# Fitting a minibinder to a LytTR family transcriptional regulator

A phenylalanine presents its ring from a β-strand of our target, a LytTR family transcriptional regulator, in a site that also takes in neighbouring loops and helices. The binder is a 73-residue helical miniprotein. All structures and changes in binding here are computed, not measured.

Target sequence: MRTAIFMLETSDGKVYKSLITLERLESTLGDSFLKVHRSRLVSVMAIHDITDKVNLNNGERLGYVARRKKELTAALAEKRARLIGTLDSETPPMPDDELHAQYRCFDALPIAFTDIEMVLDEDKNAVDWIFRYANPALAWLEKVPLHELLGRSFRSVFPNMDSKWLKSYERAALYGETLELIDHSPEIDTYLKIICFPTQPGHCGCLLFDIAEMKFAEDSGDAHNAKLRYFARMLAKLL

Starting binder: MRWRRISRAEFQRALALFRELGRENGFGPDDEDLVALAIRAFLRVLGSDEDEDFPEAFERVLRELLREYRRRR

This is the structural model for those sequences.
């Protein structure tokens, strides 16, 4: 997948044809880009870290002038902080009791849902997350009692953290992306589809689907699986 | 598949619309069919390539699904 490098087109009339004007796009994306080379702007959201190369989330590694490492690292951290602050200013954080009330409709939902808060280090990199809301379907899926998840960090409950999940949640929670993840979960030995999206400052919501279970739920006789079959049918047209 | 961007404010507005439409149509707040339709509408709009305002698109799609749901009853 190509890196999301936004080159502002000045000479070739390839206008971003959406509802966003070129002028509005430039004002919105000003803090979203780091100039790693004279002719190259790279989206801050696309950068994993800066080592001997600028390493992108998609695996690309971009060269830069070695003496600029300290400058680029500081600029990246500064731009990340400003970007997060800008995005967070749009919505005030919600108290925990209001958060649970907001998600009450998910308590009986047979599809796993959680709202997580990212835990950041000093450089504003995500290193963990906290389950601020989770429904019983999530507890069922993760094979962990609900009371052992709520208010707890991922690392305090599970022995191993997969960096691709962490980075994806970071992109949704901090940078406002909506992402789809499909991967095998070794902890529960199944394929999950996860849709994550921003919910409030530092938080993302995650809908988790056990793809295999949803496809084969029709053979079960219990009420939970009957509800799961209904949702599988409803969602199959979208998935 | 590419998902459109949704702001935090747009998400909160969609939740409010969900509750309002549920009440307008006589659903309890935890009605499983209402929740299923809301999730379907939410994902349909997230997966669309339209630039329409997210809460407006969500309301339109959910109203369509609710009308279809009643017709099948």
């Amino acid at each position: 997948m190509r890196t999301a490098i936004f080159m502002l087109e000045t000479s070739d009339g390839k206008v971003y044809k959406s509802l966003i004007t070129l002028e509005r796009l430039e004002s919105t994306l000003g803090d979203s880009f780091l100039k790693v080379h004279r002719s190259r702007l790279v989206s801050v959201m696309a950068i994993h870290d800066i080592t001997d190369k600028v390493n992108l989330n998609n695996g690309e590694r971009l060269g830069y002038v070695a003496r600029r490492k300290k400058e680029l690292t500081a600029a990246l951290a500064e731009k990340r902080a400003r970007l997060i602050g800008t995005l967070d200013s749009e919505t005030p954080p919600m108290p925990d009791d209001e958060l649970h009330a907001q998600y009450r409709c998910f308590d009986a939902l047979p599809i796993a849902f959680t709202d997580i808060e990212m835990v950041l280090d000093e450089d504003k990199n995500a290193v963990d997350w906290i389950f601020r809301y989770a429904n019983p379907a999530l507890a069922w899926l993760e094979k962990v009692p609900l009371h052992e998840l709520l208010g707890r960090s991922f690392r305090s409950v599970f022995p191993n953290m997969d960096s691709k999940w962490l980075k994806s949640y970071e992109r949704a929670a901090l940078y406002g992306e909506t992402l789809e993840l499909i991967d095998h979960s070794p902890e529960i030995d199944t394929y999950l589809k996860i849709i994550c999206f921003p919910t409030q400052p530092g938080h993302c919501g995650c809908l988790l689907f056990d793809i295999a279970e949803m496809k084969f739920a029709e053979d079960s006789g219990d009420a939970h699986n009957a509800k799961l079959r209904y949702f599988a049918r409803m969602l199959a047209k979208l998935l | 598949m590419r998902w459109r961007r949704i702001s935090r404010a747009e998400f909160q507005r969609a939740l409010a619309l969900f509750r309002e439409l549920g009440r307008e149509n006589g659903f309890g707040p935890d009605d499983e069919d209402l929740v299923a339709l809301a999730i379907r509408a939410f994902l349909r709009v997230l997966g669309s390539d339209e630039d329409e305002d997210f809460p407006e698109a969500f309301e339109r799609v959910l109203r369509e699904l609710l009308r279809e749901y009643r017709r099948r009853r």

That ring is target Phe197, and binder Phe11 and Phe42 both rest against it. The binder's first helix runs past target Gln102 and Cys105, while its second lies along the target helix bearing Lys227, Phe231 and Met234. Each round makes one or two swaps in the incumbent, the best design so far.

## Round 1: Phe18 to Ile

The Phe18 to Ile variant is predicted to associate less readily than the incumbent. Phe18, on the binder's first helix, leans on target Cys105, and a shorter, β-branched side chain may not reach that far. The variant cannot be placed reliably, so this remains an inference. Phe18 stays.

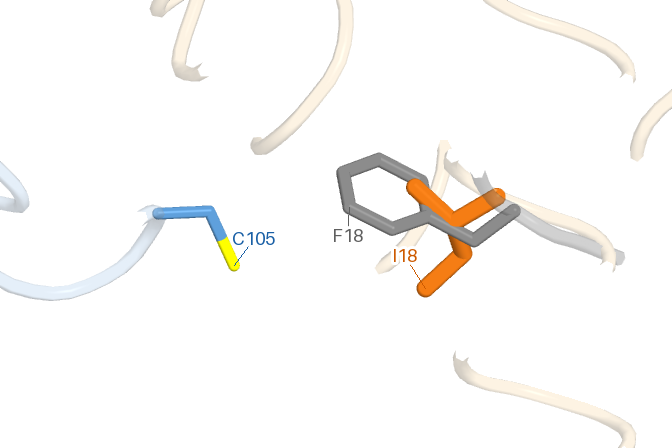
Phe18 to Ile, overlaid on the earlier pose near Cys105, with the old side chain gray, the new one orange and the target blue. Throughout, dashed lines are the polar contacts of just the one model drawn; the description keeps to bonds found in a majority of the models.

## Round 2: Phe11 to Tyr and Asp33 to Leu

With Phe11 to Tyr and Asp33 to Leu, computed binding comes out far weaker. Binder Phe11 nestles among target Tyr103, Phe197 and Thr199, whereas Asp33, on the second helix, has no regular partner at this stage. Burying a hydroxyl could be costly, but I have no trustworthy pose and cannot separate the swaps. Both are dropped.

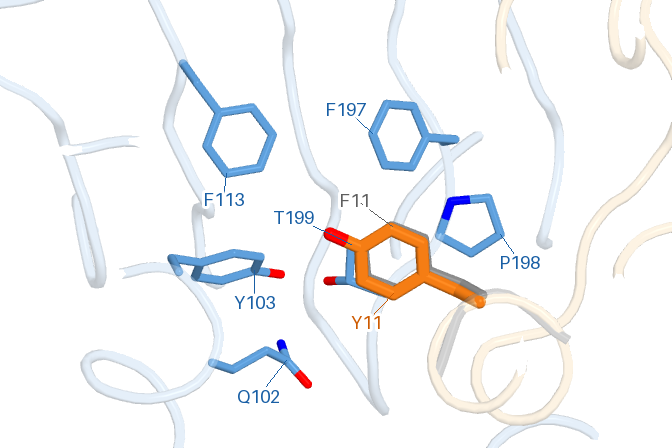
Phe11 to Tyr, superposed on the earlier pose among target Tyr103, Phe113, Phe197 and Thr199.

## Round 3: Phe42 to Tyr

Once Phe42 becomes Tyr, the binder's hold is expected to loosen sharply. This second-helix ring lies against target Phe197, and the swap adds only a hydroxyl. No dependable complex emerges, but I suspect the hydroxyl either lacks room or sheds water without finding a hydrogen-bond partner. The incumbent stands.

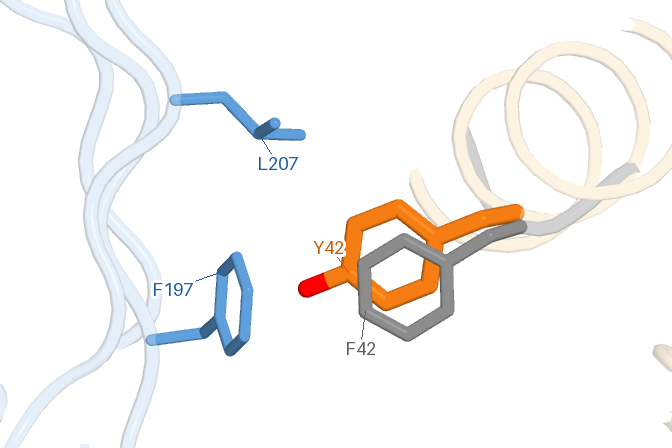
Phe42 to Tyr, laid over the earlier pose beside target Phe197 and Leu207.

## Round 4: Leu46 to Ser

Carrying Leu46 to Ser, the binder is predicted to attach less firmly. Leu46, late in the second helix, covers target Thr178. Serine offers little nonpolar surface and is a poorer helix former; either could matter, and the variant's placement is too uncertain to say which. We keep leucine.

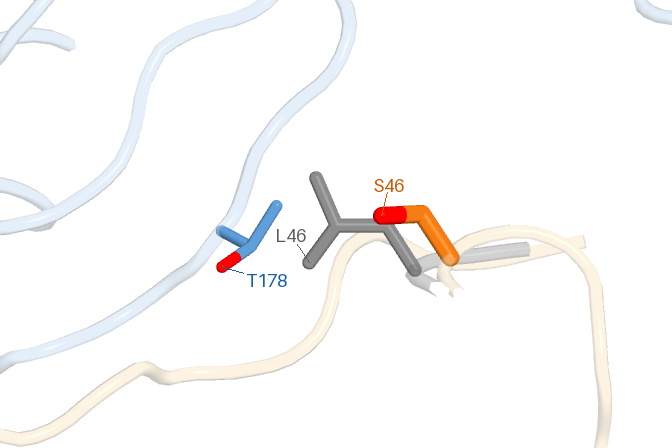
Leu46 to Ser, set on the earlier pose next to target Thr178.

## Round 5: Leu15 to Tyr and Asp51 to Glu

Swapping Leu15 to Tyr and Asp51 to Glu makes modelled binding much weaker. Leu15, on the first helix, touches target Gln102, while Asp51 sits in a binder loop without lasting target contacts. Location makes the bulky tyrosine the likelier culprit, though the variant has no clear binding mode to inspect. Neither swap survives.

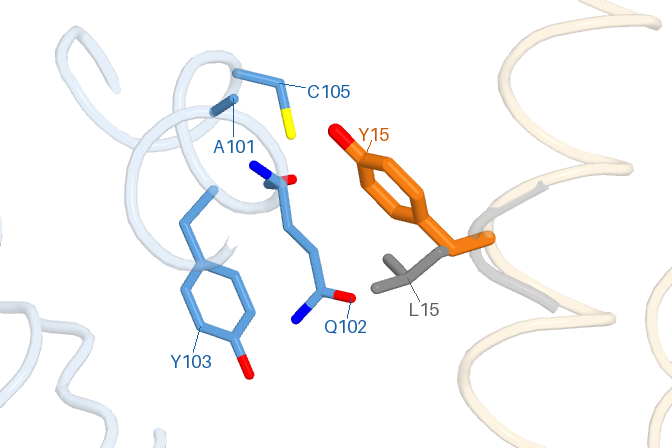
Leu15 to Tyr, overlaid on the earlier pose by target Ala101, Gln102, Tyr103 and Cys105.

## Round 6: Glu32 to Gln

Glu32 to Gln brings a large gain in predicted affinity. Glu32, early in the second helix, forms a salt bridge with target Lys227. Glutamine gives that up, stays against the lysine and also reaches Ala108 in a nonpolar target loop. My reading is that a neutral amide is cheaper to tuck beside this loop than a carboxylate, since a salt bridge does not always repay the cost of stripping water from a charge. This variant becomes the incumbent.

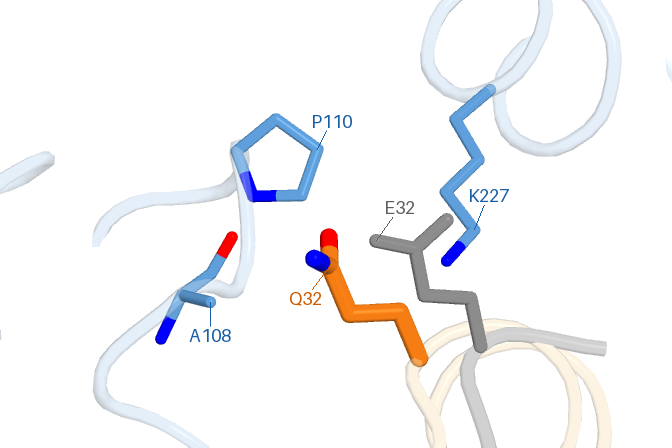
Glu32 to Gln, with target Ala108, Pro110 and Lys227.

## Round 7: Ala36 to Leu

The Ala36 to Leu variant is computed to associate more readily than the incumbent. A turn further along the second helix, alanine meets target Phe231; leucine keeps that contact and extends to target Leu109, plausibly filling hydrophobic space between them. Elsewhere, binder Leu43 picks up target Ile195, and binder Arg19 loses its packing against target Gln102. Leu36 is carried forward.

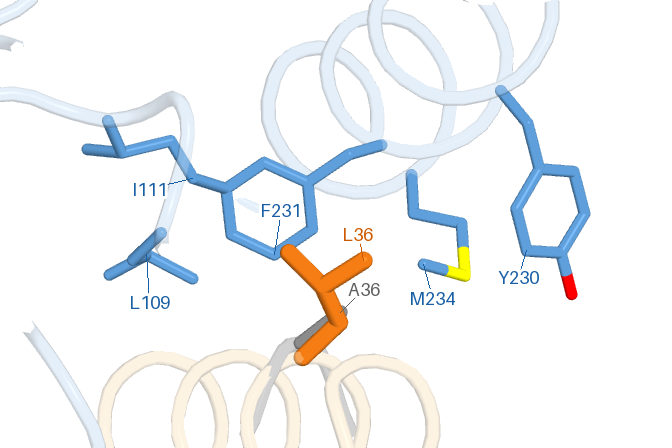
Ala36 to Leu, amid target Leu109, Ile111, Tyr230, Phe231 and Met234.

## Round 8: Arg19 to Met

With Arg19 to Met, predicted binding comes out far weaker. From the first helix, Arg19 still donates a hydrogen bond to the backbone of target Gln102. Methionine is long and flexible too, but its side chain has no donor. That is the likely cost, although no convincing pose confirms it. Arg19 stays.

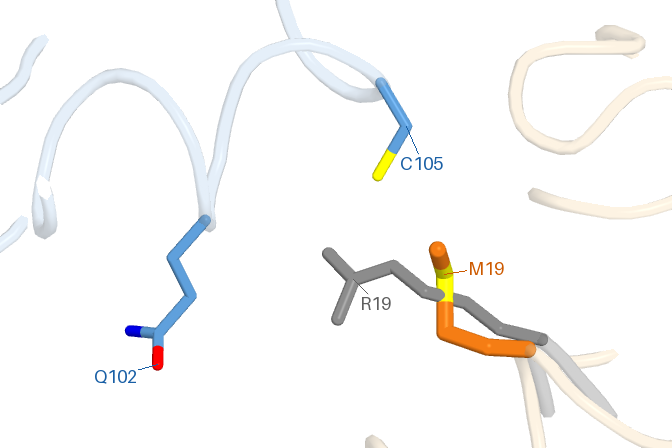
Arg19 to Met, superposed on the earlier pose near target Gln102 and Cys105.

## Round 9: Arg8 to Ala and Arg40 to Met

Given Arg8 to Ala and Arg40 to Met together, the binder's hold is expected to tighten. Arg8, on the first helix, looks well connected, with a salt bridge to target Asp88 and hydrogen bonds to the backbone of target Leu87 and Ala173. Alanine surrenders these and simply sits against target Pro198, Thr199 and Gln200.

On the second helix, Arg40 touches only target Met234, whereas methionine also reaches target Phe231 and Leu235, a greasy patch that should suit it. Binder Arg19, Asp33 and Leu37 gain packing as well, while binder Ile39 leaves target Leu109. Neither swap can take the credit alone, and both enter the incumbent.

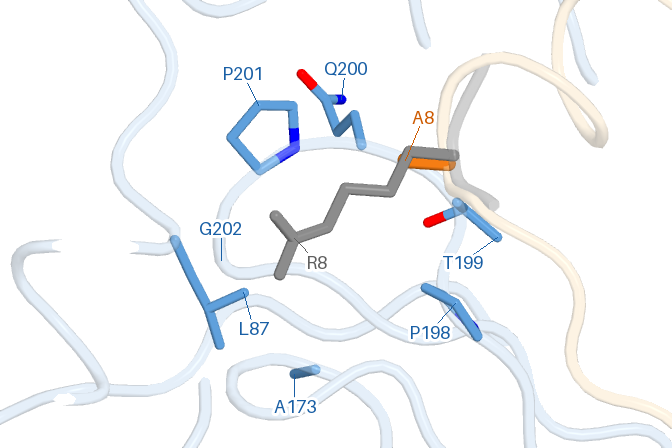
Arg8 to Ala, with target Leu87, Ala173 and the stretch from Pro198 to Gly202.

## Round 10: Phe11 to Glu

Carrying Phe11 to Glu, the binder is predicted to attach far less firmly. The swap replaces the ring that meets target Tyr103 and Phe197 with a carboxylate. The variant finds no settled position, presumably because it loses aromatic packing and would have to bury a charge. Phe11 remains.

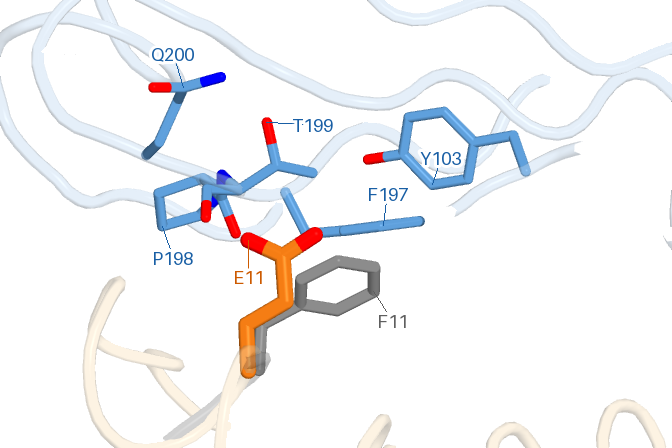
Phe11 to Glu, laid over the earlier pose among target Tyr103, Phe197 and Thr199.

## Round 11: Leu36 to Ala and Met40 to Lys

Swapping Leu36 to Ala and Met40 to Lys makes no real difference to computed binding. Ala36 loses target Leu109 and Ile111 but lies against target Tyr230, Phe231 and Met234, and Lys40 retains only Met234. Around them, binder Leu37 gains target Met234 and binder Ile39 regains target Leu109. Binder Gln32 moves its hydrogen bond from the target backbone at Ala108 to Cys105, and binder Asp33 loses a salt bridge to target Lys227.

This repacking may offset the losses, which suggests that leucine's earlier advantage depends on its neighbours. The incumbent keeps Leu36 and Met40.

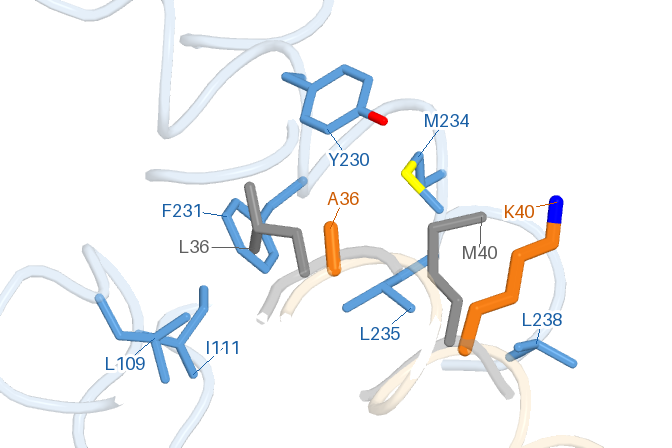
Leu36 to Ala and Met40 to Lys, facing target Leu109, Ile111, Phe231, Met234 and Leu235.

## Round 12: Asp51 to Gly

Asp51 to Gly leaves predicted affinity about level. Neither residue engages the target consistently from this binder loop, which apparently tolerates the lost charge and added flexibility. The swap is not kept.

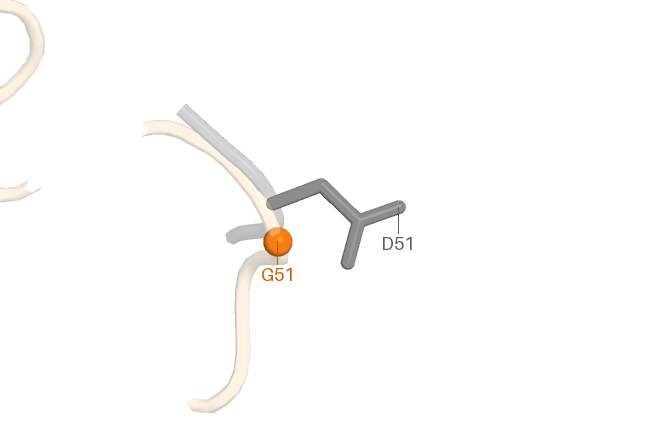
Asp51 to Gly, with no target residue near enough to draw.

## Round 13: Phe11 to Ile

The Phe11 to Ile variant is modelled as associating far less readily than the incumbent. Isoleucine is hydrophobic but cannot offer target Tyr103 and Phe197 a flat ring. There is no reliable pose, yet alongside the glutamate and, more tentatively, the tyrosine, this points to a pocket that selects for shape as well as nonpolar character. We keep Phe11.

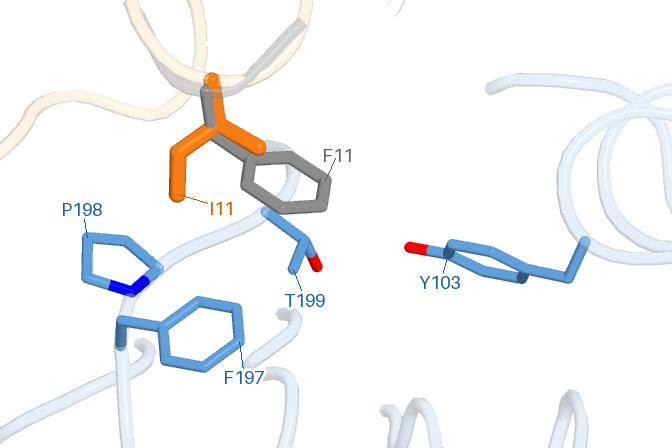
Phe11 to Ile, set on the earlier pose among target Tyr103, Phe197, Pro198 and Thr199.

## Round 14: Asp30 to Glu and Asp51 to Gly

With Asp30 to Glu and Asp51 to Gly, computed binding comes out about equal. Asp30, in a binder loop, touches target Cys105. The longer glutamate also reaches target Arg104, though without forming a salt bridge, and Gly51 again finds no regular partner. The extra contact brings no evident benefit, and the incumbent stands.

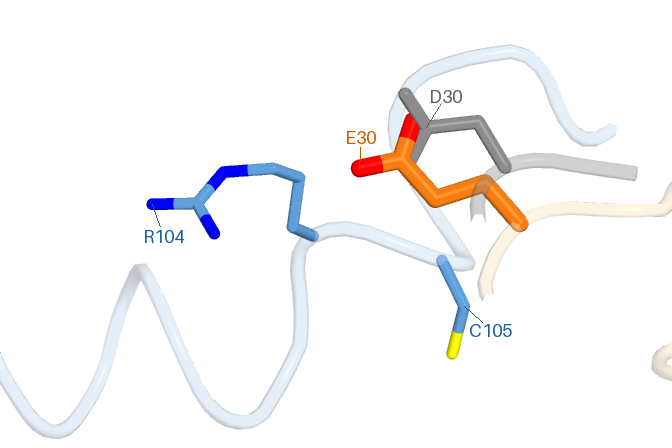
Asp30 to Glu, beside target Arg104 and Cys105.

## Round 15: Leu21 to Val and Arg44 to Glu

Given Leu21 to Val and Arg44 to Glu, the binder's grip is expected to stay much the same. Position 21, on the first helix, has no persistent target contact either way. On the second, Arg44 rests on target Leu238, which glutamate only grazes, while binder Tyr69 gains contact with target Phe231. Tolerance of a charge reversal suggests that position 44 is peripheral. Neither swap is adopted.

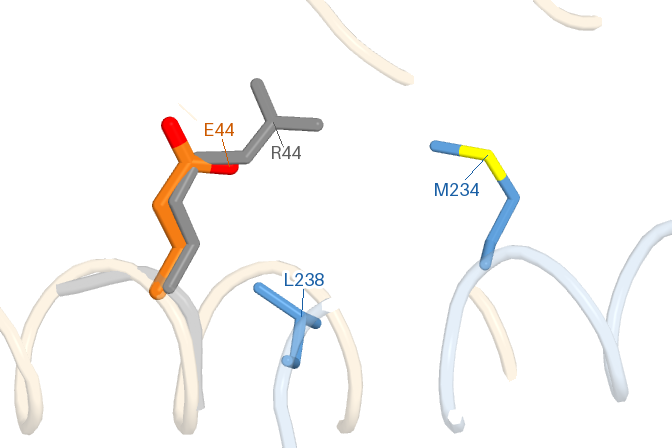
Arg44 to Glu, near target Met234 and Leu238.

## Round 16: Glu10 to Asp

Carrying Glu10 to Asp, the binder is predicted to attach about as firmly as before. Although next to Phe11 on the first helix, neither acid holds a contact with the target, so shortening it probably matters little. Glu10 stays.

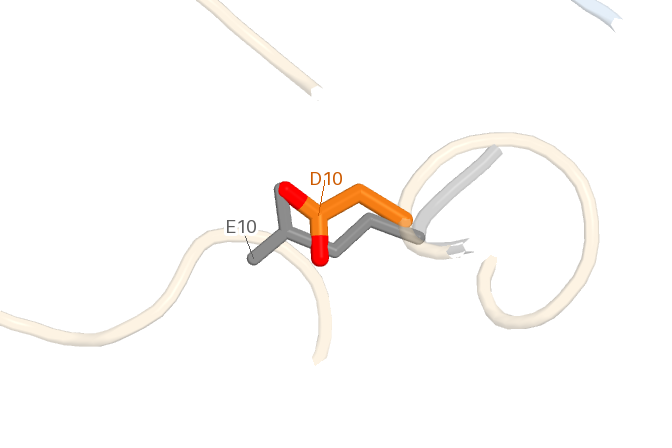
Glu10 to Asp, with no target residue within drawing distance.

## Round 17: Leu15 to Phe

Leu15 to Phe makes modelled binding essentially no different. The ring keeps target Gln102 and adds target Tyr103 and Phe106, but binder Arg19 loses its packing on Gln102, perhaps an even trade. A ring evidently fits, so the loss in round 5 may reflect tyrosine's hydroxyl, though Glu51 cannot be excluded. Leu15 is retained.

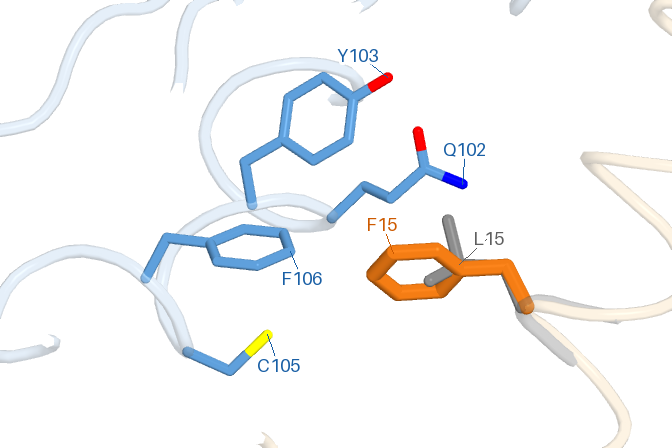
Leu15 to Phe, with target Gln102, Tyr103, Cys105 and Phe106.

## The final design

The best design is the one from round 9, carrying Arg8 to Ala, Glu32 to Gln, Ala36 to Leu and Arg40 to Met. It is predicted to bind far better than the start, and its interface is modelled with confidence.

Final binder: MRWRRISAAEFQRALALFRELGRENGFGPDDQDLVLLAIMAFLRVLGSDEDEDFPEAFERVLRELLREYRRRR

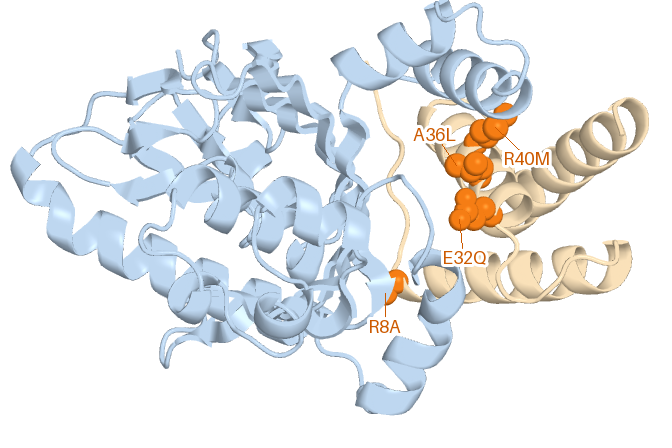
The final complex, with the target pale blue, the binder pale orange and the side chains that differ from the start as orange spheres.

## What this target wants

The predictions favor phenylalanine at binder positions 11 and 42, against target Phe197. Around that core they favor Phe18 on target Cys105, Leu46 over target Thr178, and a hydrogen-bond donor such as Arg19 for the backbone of target Gln102.

On the binder's second helix, they prefer neutral glutamine to glutamate at 32, beside target Ala108. Nonpolar Leu36 and Met40 suit the patch around target Phe231, although alanine and lysine together do about as well, and Met40's gain is seen only alongside a small residue at 8. Position 15 accepts leucine or phenylalanine, and positions 10, 21, 30 and 44 tolerate the swaps tried, as does 51 with glycine.

The predictions argue against a charged or β-branched residue at 11, a hydroxyl on the ring at 42 and possibly at 11 or 15, smaller side chains at 18 or 46, and losing the donor at 19.